# Fitting a helical minibinder to the pilin MshC

A surface that mixes charges, greasy side chains and exposed backbone poses a chemical problem: a binder must cover the nonpolar parts while replacing the water around the polar ones. The site on MshC, an MSHA pilin protein from Photobacterium, was such a surface, and the starting binder was a 66-residue helical miniprotein.

Target sequence: MVIILVGIISVTASSRFSSMNSISAPVYRDQVISSLRLTQMRAMQTRDVCQRWLLDGDKARQVDIEQPKVNATSCQTLTFPSGDAFWQDQTALQVDDSINTRFTLSIEGNASPLPFGLDFDNLGRISQCTNGCQITIIGSETLPICIEKEGYIHAC

Starting binder: SSLREEIEELMKLIQKGMLKAEKKSPKIREKLIEYFMELQYILQNEDEEGLEEVREEIEEAVAELN

Predicted starting complex, target first:
Amino acid sequence: MVIILVGIISVTASSRFSSMNSISAPVYRDQVISSLRLTQMRAMQTRDVCQRWLLDGDKARQVDIEQPKVNATSCQTLTFPSGDAFWQDQTALQVDDSINTRFTLSIEGNASPLPFGLDFDNLGRISQCTNGCQITIIGSETLPICIEKEGYIHAC
Amino acid sequence: SSLREEIEELMKLIQKGMLKAEKKSPKIREKLIEYFMELQYILQNEDEEGLEEVREEIEEAVAELN
Repeated sequence: MVIILVGIISVTASSRFSSMNSISAPVYRDQVISSLRLTQMRAMQTRDVCQRWLLDGDKARQVDIEQPKVNATSCQTLTFPSGDAFWQDQTALQVDDSINTRFTLSIEGNASPLPFGLDFDNLGRISQCTNGCQITIIGSETLPICIEKEGYIHAC
Repeated sequence: SSLREEIEELMKLIQKGMLKAEKKSPKIREKLIEYFMELQYILQNEDEEGLEEVREEIEEAVAELN
């Protein structure tokens, strides 16, 4: 009984791990979309706090969580928490070192240097994307994410 | 694109309703946020039946703010 159960579990785990390694771009695209949508929902549920989503070439997460919006400078963070602190929020994602996948950003058709912060308002719009933004996942394939002016976030 | 245009119009309606509900009805504002998020899944899955159901709920929620 125990030997059979252990064998079944091992085979299942191996199959899932192999599949994930072959589909890196769709997996990371889904993670980026989910991270963006969670930050957007939080922004719509709160008032007068910074709702910044920070993107770099291999990682992203919400920053300045629950910090009061006291002036324009309080929502200008361009650094991630370091070490274990990076993982202390559900929006955190990072490309595994062994996977050749990276992110790029365009704002209103123009390539943006990274890291870059996207700031959600309490209606779910991103102030930098009033004419649209695109995040591109470049890995096993090249997959775009579009952010529309109303804040609609989707694979495109 | 007709589905996308309908959803974008509904998102604008939701955002106007959220402004009205901000101090008037926190419960309606929370429903509107949930509908906003649901519309993104509806378009992703091209779920026309789901859109009709959510449209009626959105319009009813916004009407309660008057």

The binder's first helix ran past the target's Glu148, Glu150, Tyr152, Leu123 and Arg47. Its second lay against a target helix bearing Arg37, Met41 and Met44, and reached the strand at Ile153. Each variant was made from the running best and compared with it. All structures and binding effects here are a model's predictions, plausible but not measured.

## E8D and I33R

With E8D and I33R, predicted binding was reduced. The binder's Asp8 gained a hydrogen bond to target Tyr152 but remained near the like charge of Glu150. Binder Arg33 touched target Met44 and Gln45 as isoleucine had, perhaps placing a charge where hydrocarbon fitted better. Binder Gln40 also lost its hydrogen bond to target Arg37.

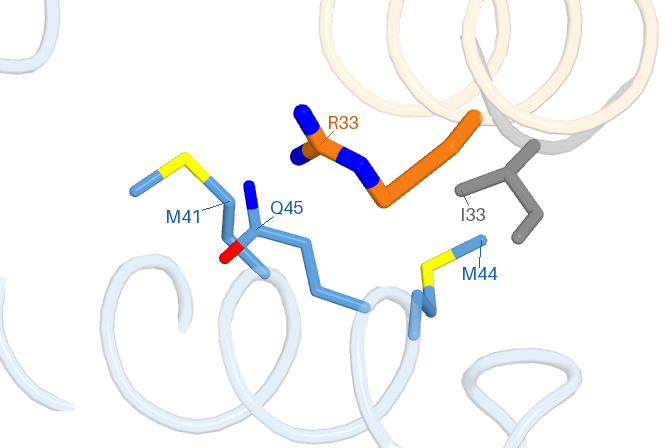
I33R beside target Met41, Met44 and Gln45, with the old side chain gray, the new one orange and target residues blue. In every panel, a dashed line is a polar contact in that particular model; the text follows the consensus of the predictions, so the two can differ.

## M37V, Q40R and L43V

This variant was strongly disfavored by the calculation. The binder's Gln40 had hydrogen-bonded to the target's Arg37, Gln40 and Ile153 backbone. Arginine kept only the bond to target Gln40 and brought positive charge near Arg37, a likely repulsion. The shorter binder Val37 lost target Arg37 and Met44, while Val43 only grazed target Tyr152.

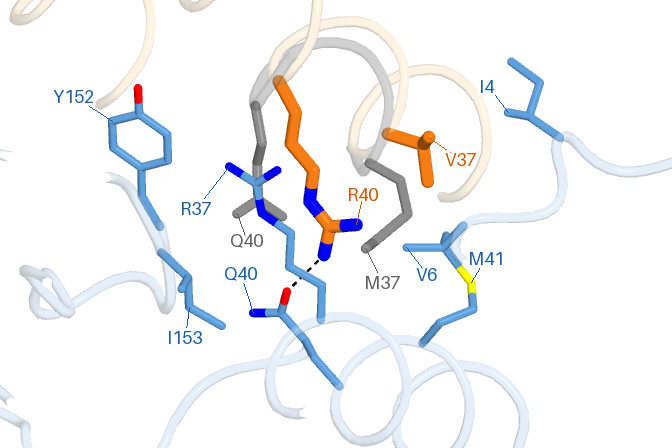
Q40R and M37V near target Arg37, Gln40, Met41, Tyr152 and Ile153.

## Q40L and L43E

The pair Q40L and L43E underperformed in silico. Binder Glu43 formed a salt bridge with target Arg37 and a hydrogen bond to Tyr152, but the pose shifted. Binder Leu40, lacking a polar tip, surrendered glutamine's hydrogen bonds, which may have outweighed those gains.

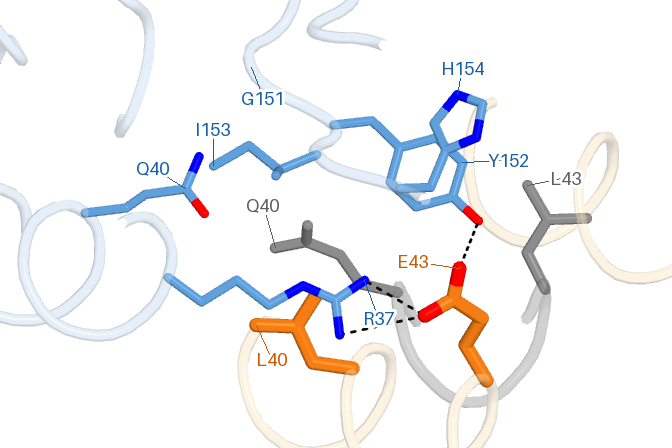
Q40L and L43E near target Arg37, Gln40, Tyr152 and Ile153.

## R4P and Q15N

Predicted binding was much weaker with R4P and Q15N, and the model could not place the binder reliably. Binder Arg4 had paired with target Glu148, and binder Gln15 had hydrogen-bonded to target Arg125 and the backbone of Leu123 and Glu150. Proline can distort a helix, and asparagine may have been too short to span those partners.

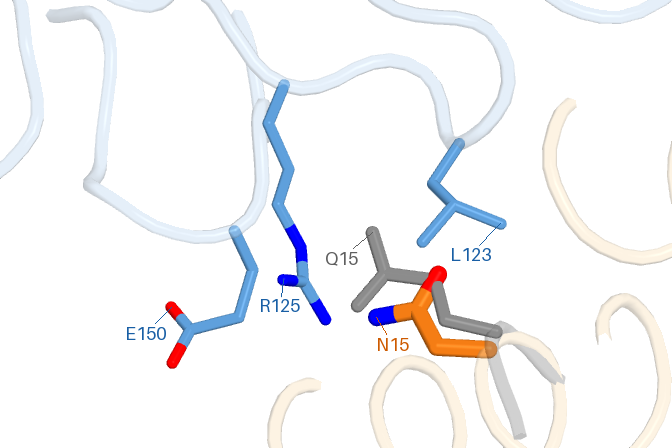
Q15N, overlaid on the earlier pose, with target Leu123, Arg125 and Glu150.

## R4H and R29T

These replacements were computed to be unfavorable. Binder His4 rested against target Tyr152 and His154 instead of forming a salt bridge with Glu148. Binder Thr29 made no lasting contact, whereas the longer arginine had donated hydrogen bonds to the backbone of target Met44 and Asn122. Either loss could have mattered.

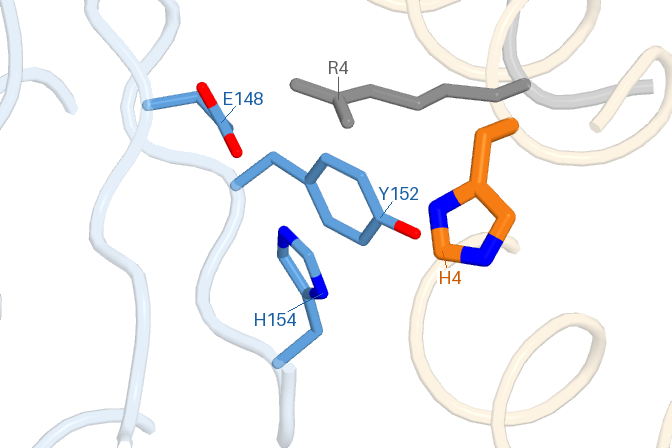
R4H with target Glu148, Tyr152 and His154.

## L19H, R29F and Q40K

This combination was computed to be highly unfavorable, and its docking was uncertain. Binder Leu19 had offered a nonpolar surface to target Leu123, and histidine is more polar. Binder Phe29 could not donate arginine's hydrogen bonds, and Lys40 would probably have brought like charge toward target Arg37.

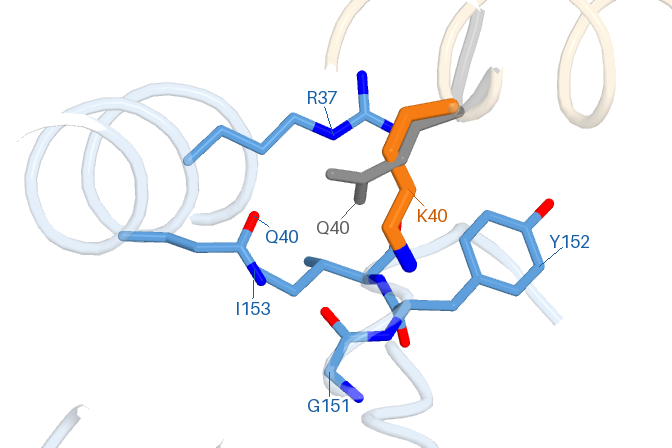
Q40K, overlaid on the earlier pose, near target Arg37, Gln40, Tyr152 and Ile153.

## Q15V, E22R and L43D

Together these replacements greatly reduced predicted binding. Binder Val15 lost glutamine's hydrogen bonds and scarcely reached target Leu123. Reversing the charge at binder position 22 removed the salt bridge to target Arg47, and binder Lys12 lost its bridge to target Glu150. A new hydrogen bond from binder Asp43 to target Tyr152 apparently could not compensate.

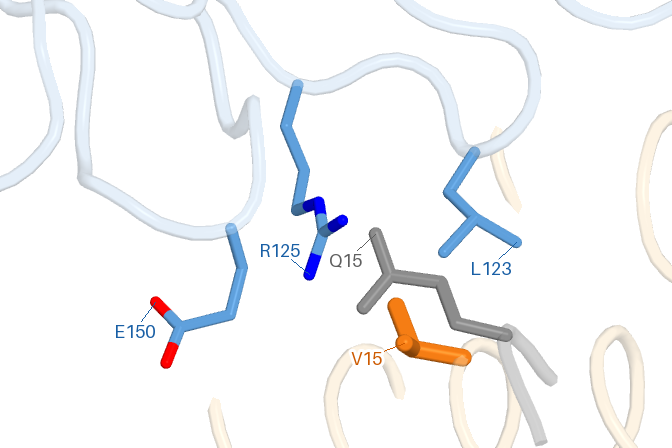
Q15V with target Leu123, Arg125 and Glu150.

## M18Y, E22Q and F36H

This variant underperformed badly in silico, with no dependable binding geometry. The binder's Met18 and Phe36 had both covered target Met44, and tyrosine and histidine changed the shape and polarity of that cover. Neutral binder Gln22 could not form a salt bridge with target Arg47. Their separate effects remained unknown.

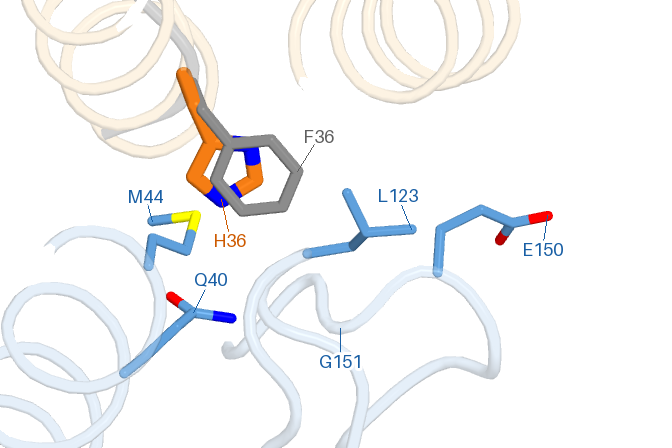
F36H, overlaid on the earlier pose, near target Gln40, Met44, Leu123 and Gly151.

## E8S and K12R

With E8S and K12R, predicted binding was improved, and this variant became the running best. Binder Glu8 had sat near the target's acidic Glu148 and Glu150, so neutral serine plausibly relieved repulsion. Binder Arg12 preserved lysine's salt bridge to target Glu150. The binder's Met11 and Gln15 also gained packing against target Glu150 and Arg125, respectively.

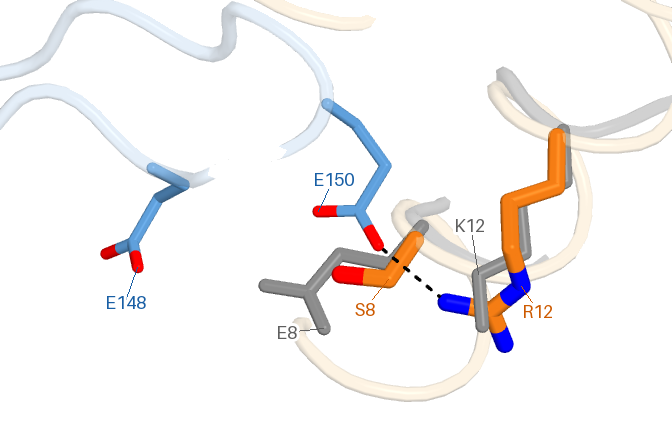
K12R and E8S with target Glu148 and Glu150.

## R12Y and Q15A

The calculation strongly disfavored R12Y with Q15A. Binder Tyr12 lost the salt bridge to target Glu150 and found no stable partner. Binder Ala15 was too small and nonpolar to bond to the backbone of target Leu123 and Glu150, so this stretch of helix lost much of its polar attachment.

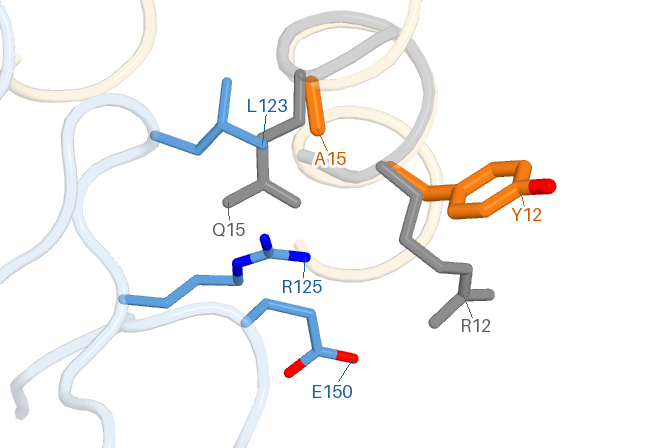
Q15A and R12Y with target Leu123, Arg125 and Glu150.

## E22M and Q40S

Predicted binding fell sharply with E22M and Q40S, and the binder's placement became unreliable. Binder Met22 had no charge to offer target Arg47. Binder Ser40 could still hydrogen-bond in principle, but was probably too short to reach target Gln40 and the Ile153 backbone.

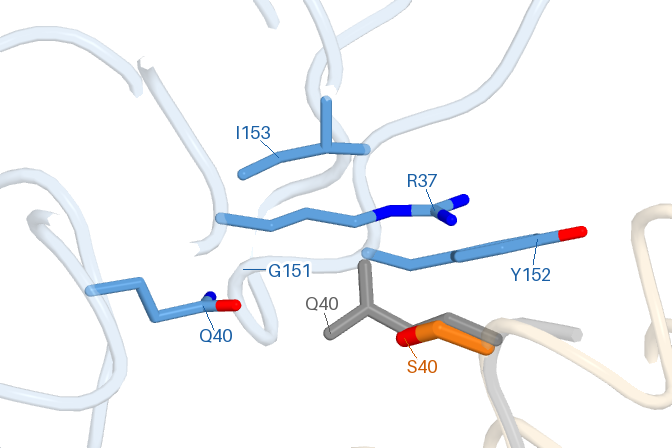
Q40S, overlaid on the earlier pose, near target Arg37, Gln40, Tyr152 and Ile153.

## Q15Y, I33S and Q40A

This set was computed to be very unfavorable, and the model settled on no trustworthy arrangement. A rigid ring at binder position 15 and a methyl group at 40 replaced amides that had bonded to target backbone. Binder Ser33 also offered less nonpolar surface to target Met44 than isoleucine had.

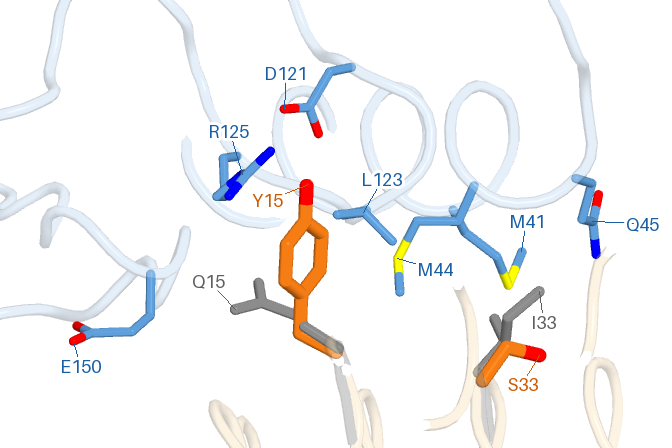
Q15Y and I33S, overlaid on the earlier pose, near target Met44, Gln45, Leu123, Arg125 and Glu150.

## I7V, M18K and L43G

This variant outperformed the running best in silico and took its place. Binder Lys18 retained methionine's contact with target Met44 and Leu123 and added hydrogen bonds to the backbone of Met44 and Asn122, as lysine's hydrocarbon stem and charged tip allow. Binder Arg29 meanwhile lost its bond to target Asn122, and binder Gln40 its bond to target Arg37.

Binder Gly43 largely withdrew from target Tyr152, while the binder's Val7 and Arg4 met that ring and its Gln44 backbone hydrogen-bonded to it. Removing leucine may have allowed this rearrangement, although no replacement was tested alone.

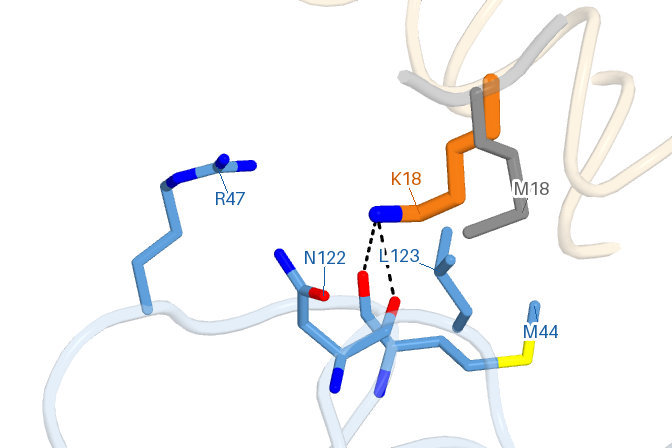
M18K with target Met44, Arg47, Asn122 and Leu123.

## L19F, I33L and M37R

Predicted binding was far weaker with these replacements. Binder Phe19, though larger than leucine, failed to hold contact with target Leu123. Binder Leu33 traded target Gln45 for Met41. The binder's new Arg37 touched target Met41 but no longer the target's own Arg37, possibly because like charges repel.

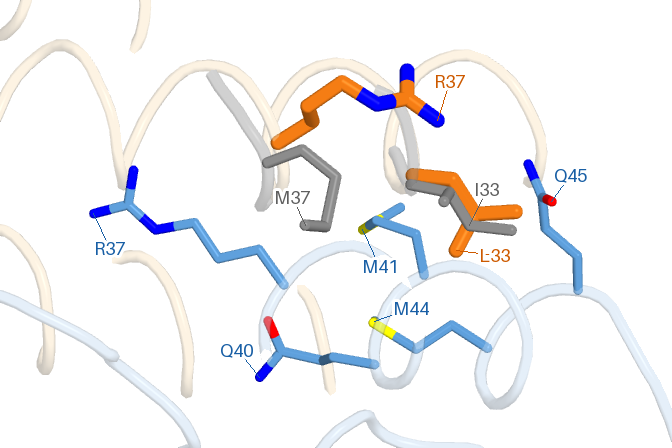
I33L and M37R near target Arg37, Met41, Met44 and Gln45.

## V7I, Q15L and Y41K

The calculation disfavored this combination. Binder Ile7 still touched target Tyr152, and Lys41 gave up only a marginal contact with target Arg37. Binder Leu15 stayed against target Leu123 and Arg125 but could not hydrogen-bond to the backbone there, a plausible cost. Binder Gln44 also lost its bond to target Tyr152.

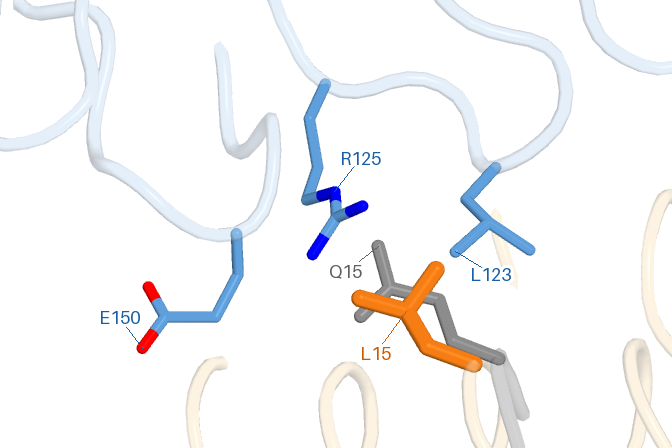
Q15L with target Leu123, Arg125 and Glu150.

## S8E, Q15R and Q44E

These replacements left predicted binding essentially unchanged, and the running best stayed. Binder Arg15 kept glutamine's backbone hydrogen bonds and added a salt bridge to target Glu150, though near the like charge of Arg125. Binder Glu44 paired with target Arg37 but lost His154 and Ala155, and binder Glu8 again approached acidic target Glu148. Gains and costs may have cancelled.

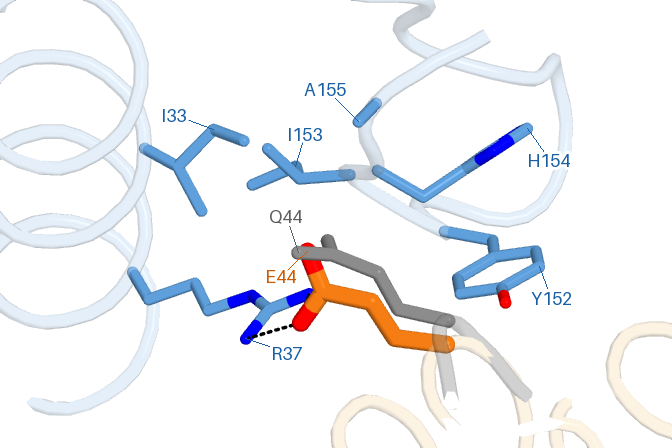
Q44E near target Arg37, Tyr152, His154 and Ala155.

## R12K, Q15L and Q40H

This variant was computed to be unfavorable. Binder His40 preserved hydrogen bonds to target Gln40 and the Ile153 backbone and added one to the Gly151 backbone. However, binder Leu15 lost its backbone bonds, and Lys12 formed no salt bridge with target Glu150. Lysine had made that bridge in the starting design, so its absence probably depended on context.

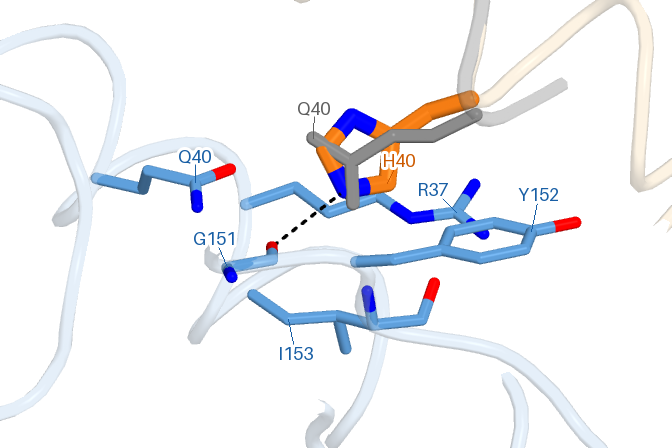
Q40H near target Arg37, Gln40, Gly151, Tyr152 and Ile153.

## Q15L and E22D

Predicted binding was weaker with Q15L and E22D. Binder Leu15 again supplied packing without hydrogen bonds. Binder Asp22 kept the negative charge but only brushed target Arg47, suggesting that the salt bridge needed glutamate's extra methylene.

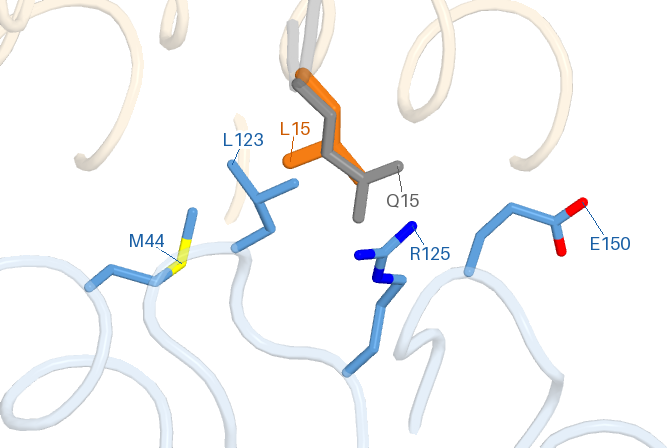
Q15L with target Met44, Leu123, Arg125 and Glu150.

## The final design

The best design overall carried I7V, E8S, K12R, M18K and L43G. Its predicted binding was much stronger than the starting design's, and its interface was modelled with confidence.

Final binder: SSLREEVSELMRLIQKGKLKAEKKSPKIREKLIEYFMELQYIGQNEDEEGLEEVREEIEEAVAELN

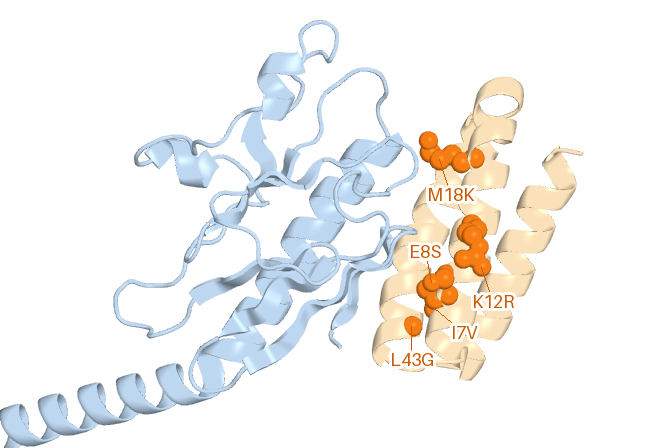
The final complex, with the target pale blue, the binder pale orange and side chains differing from the start as orange spheres.

## What this target wants from a binder

Because replacements always came in groups, these preferences are inferences. The predictions favored side chains able to reach and hydrogen-bond to exposed target backbone: binder Gln15 to Leu123 and Glu150, Lys18 to Met44 and Asn122, Gln40 to Ile153, and Gln44 to Ala155. Arginine at 15 appeared tolerable, but every variant replacing binder Gln40 was disfavored.

They also favored complementary charge, with binder Arg4 and Arg12 facing target Glu148 and Glu150, a small neutral residue at binder position 8, and binder Glu22 reaching target Arg47. Nonpolar contacts completed the modelled interface. Binder Val7 and Met11 covered target Tyr152, binder Leu19 met target Leu123, and binder Ile33, Phe36 and Met37 lay over the target helix around Met41 and Met44. Binder position 43 did not need bulk.

The predictions argued against short, nonpolar or aromatic residues at binder position 15, shortening or neutralizing binder Glu22, and placing positive charge beside target Arg37.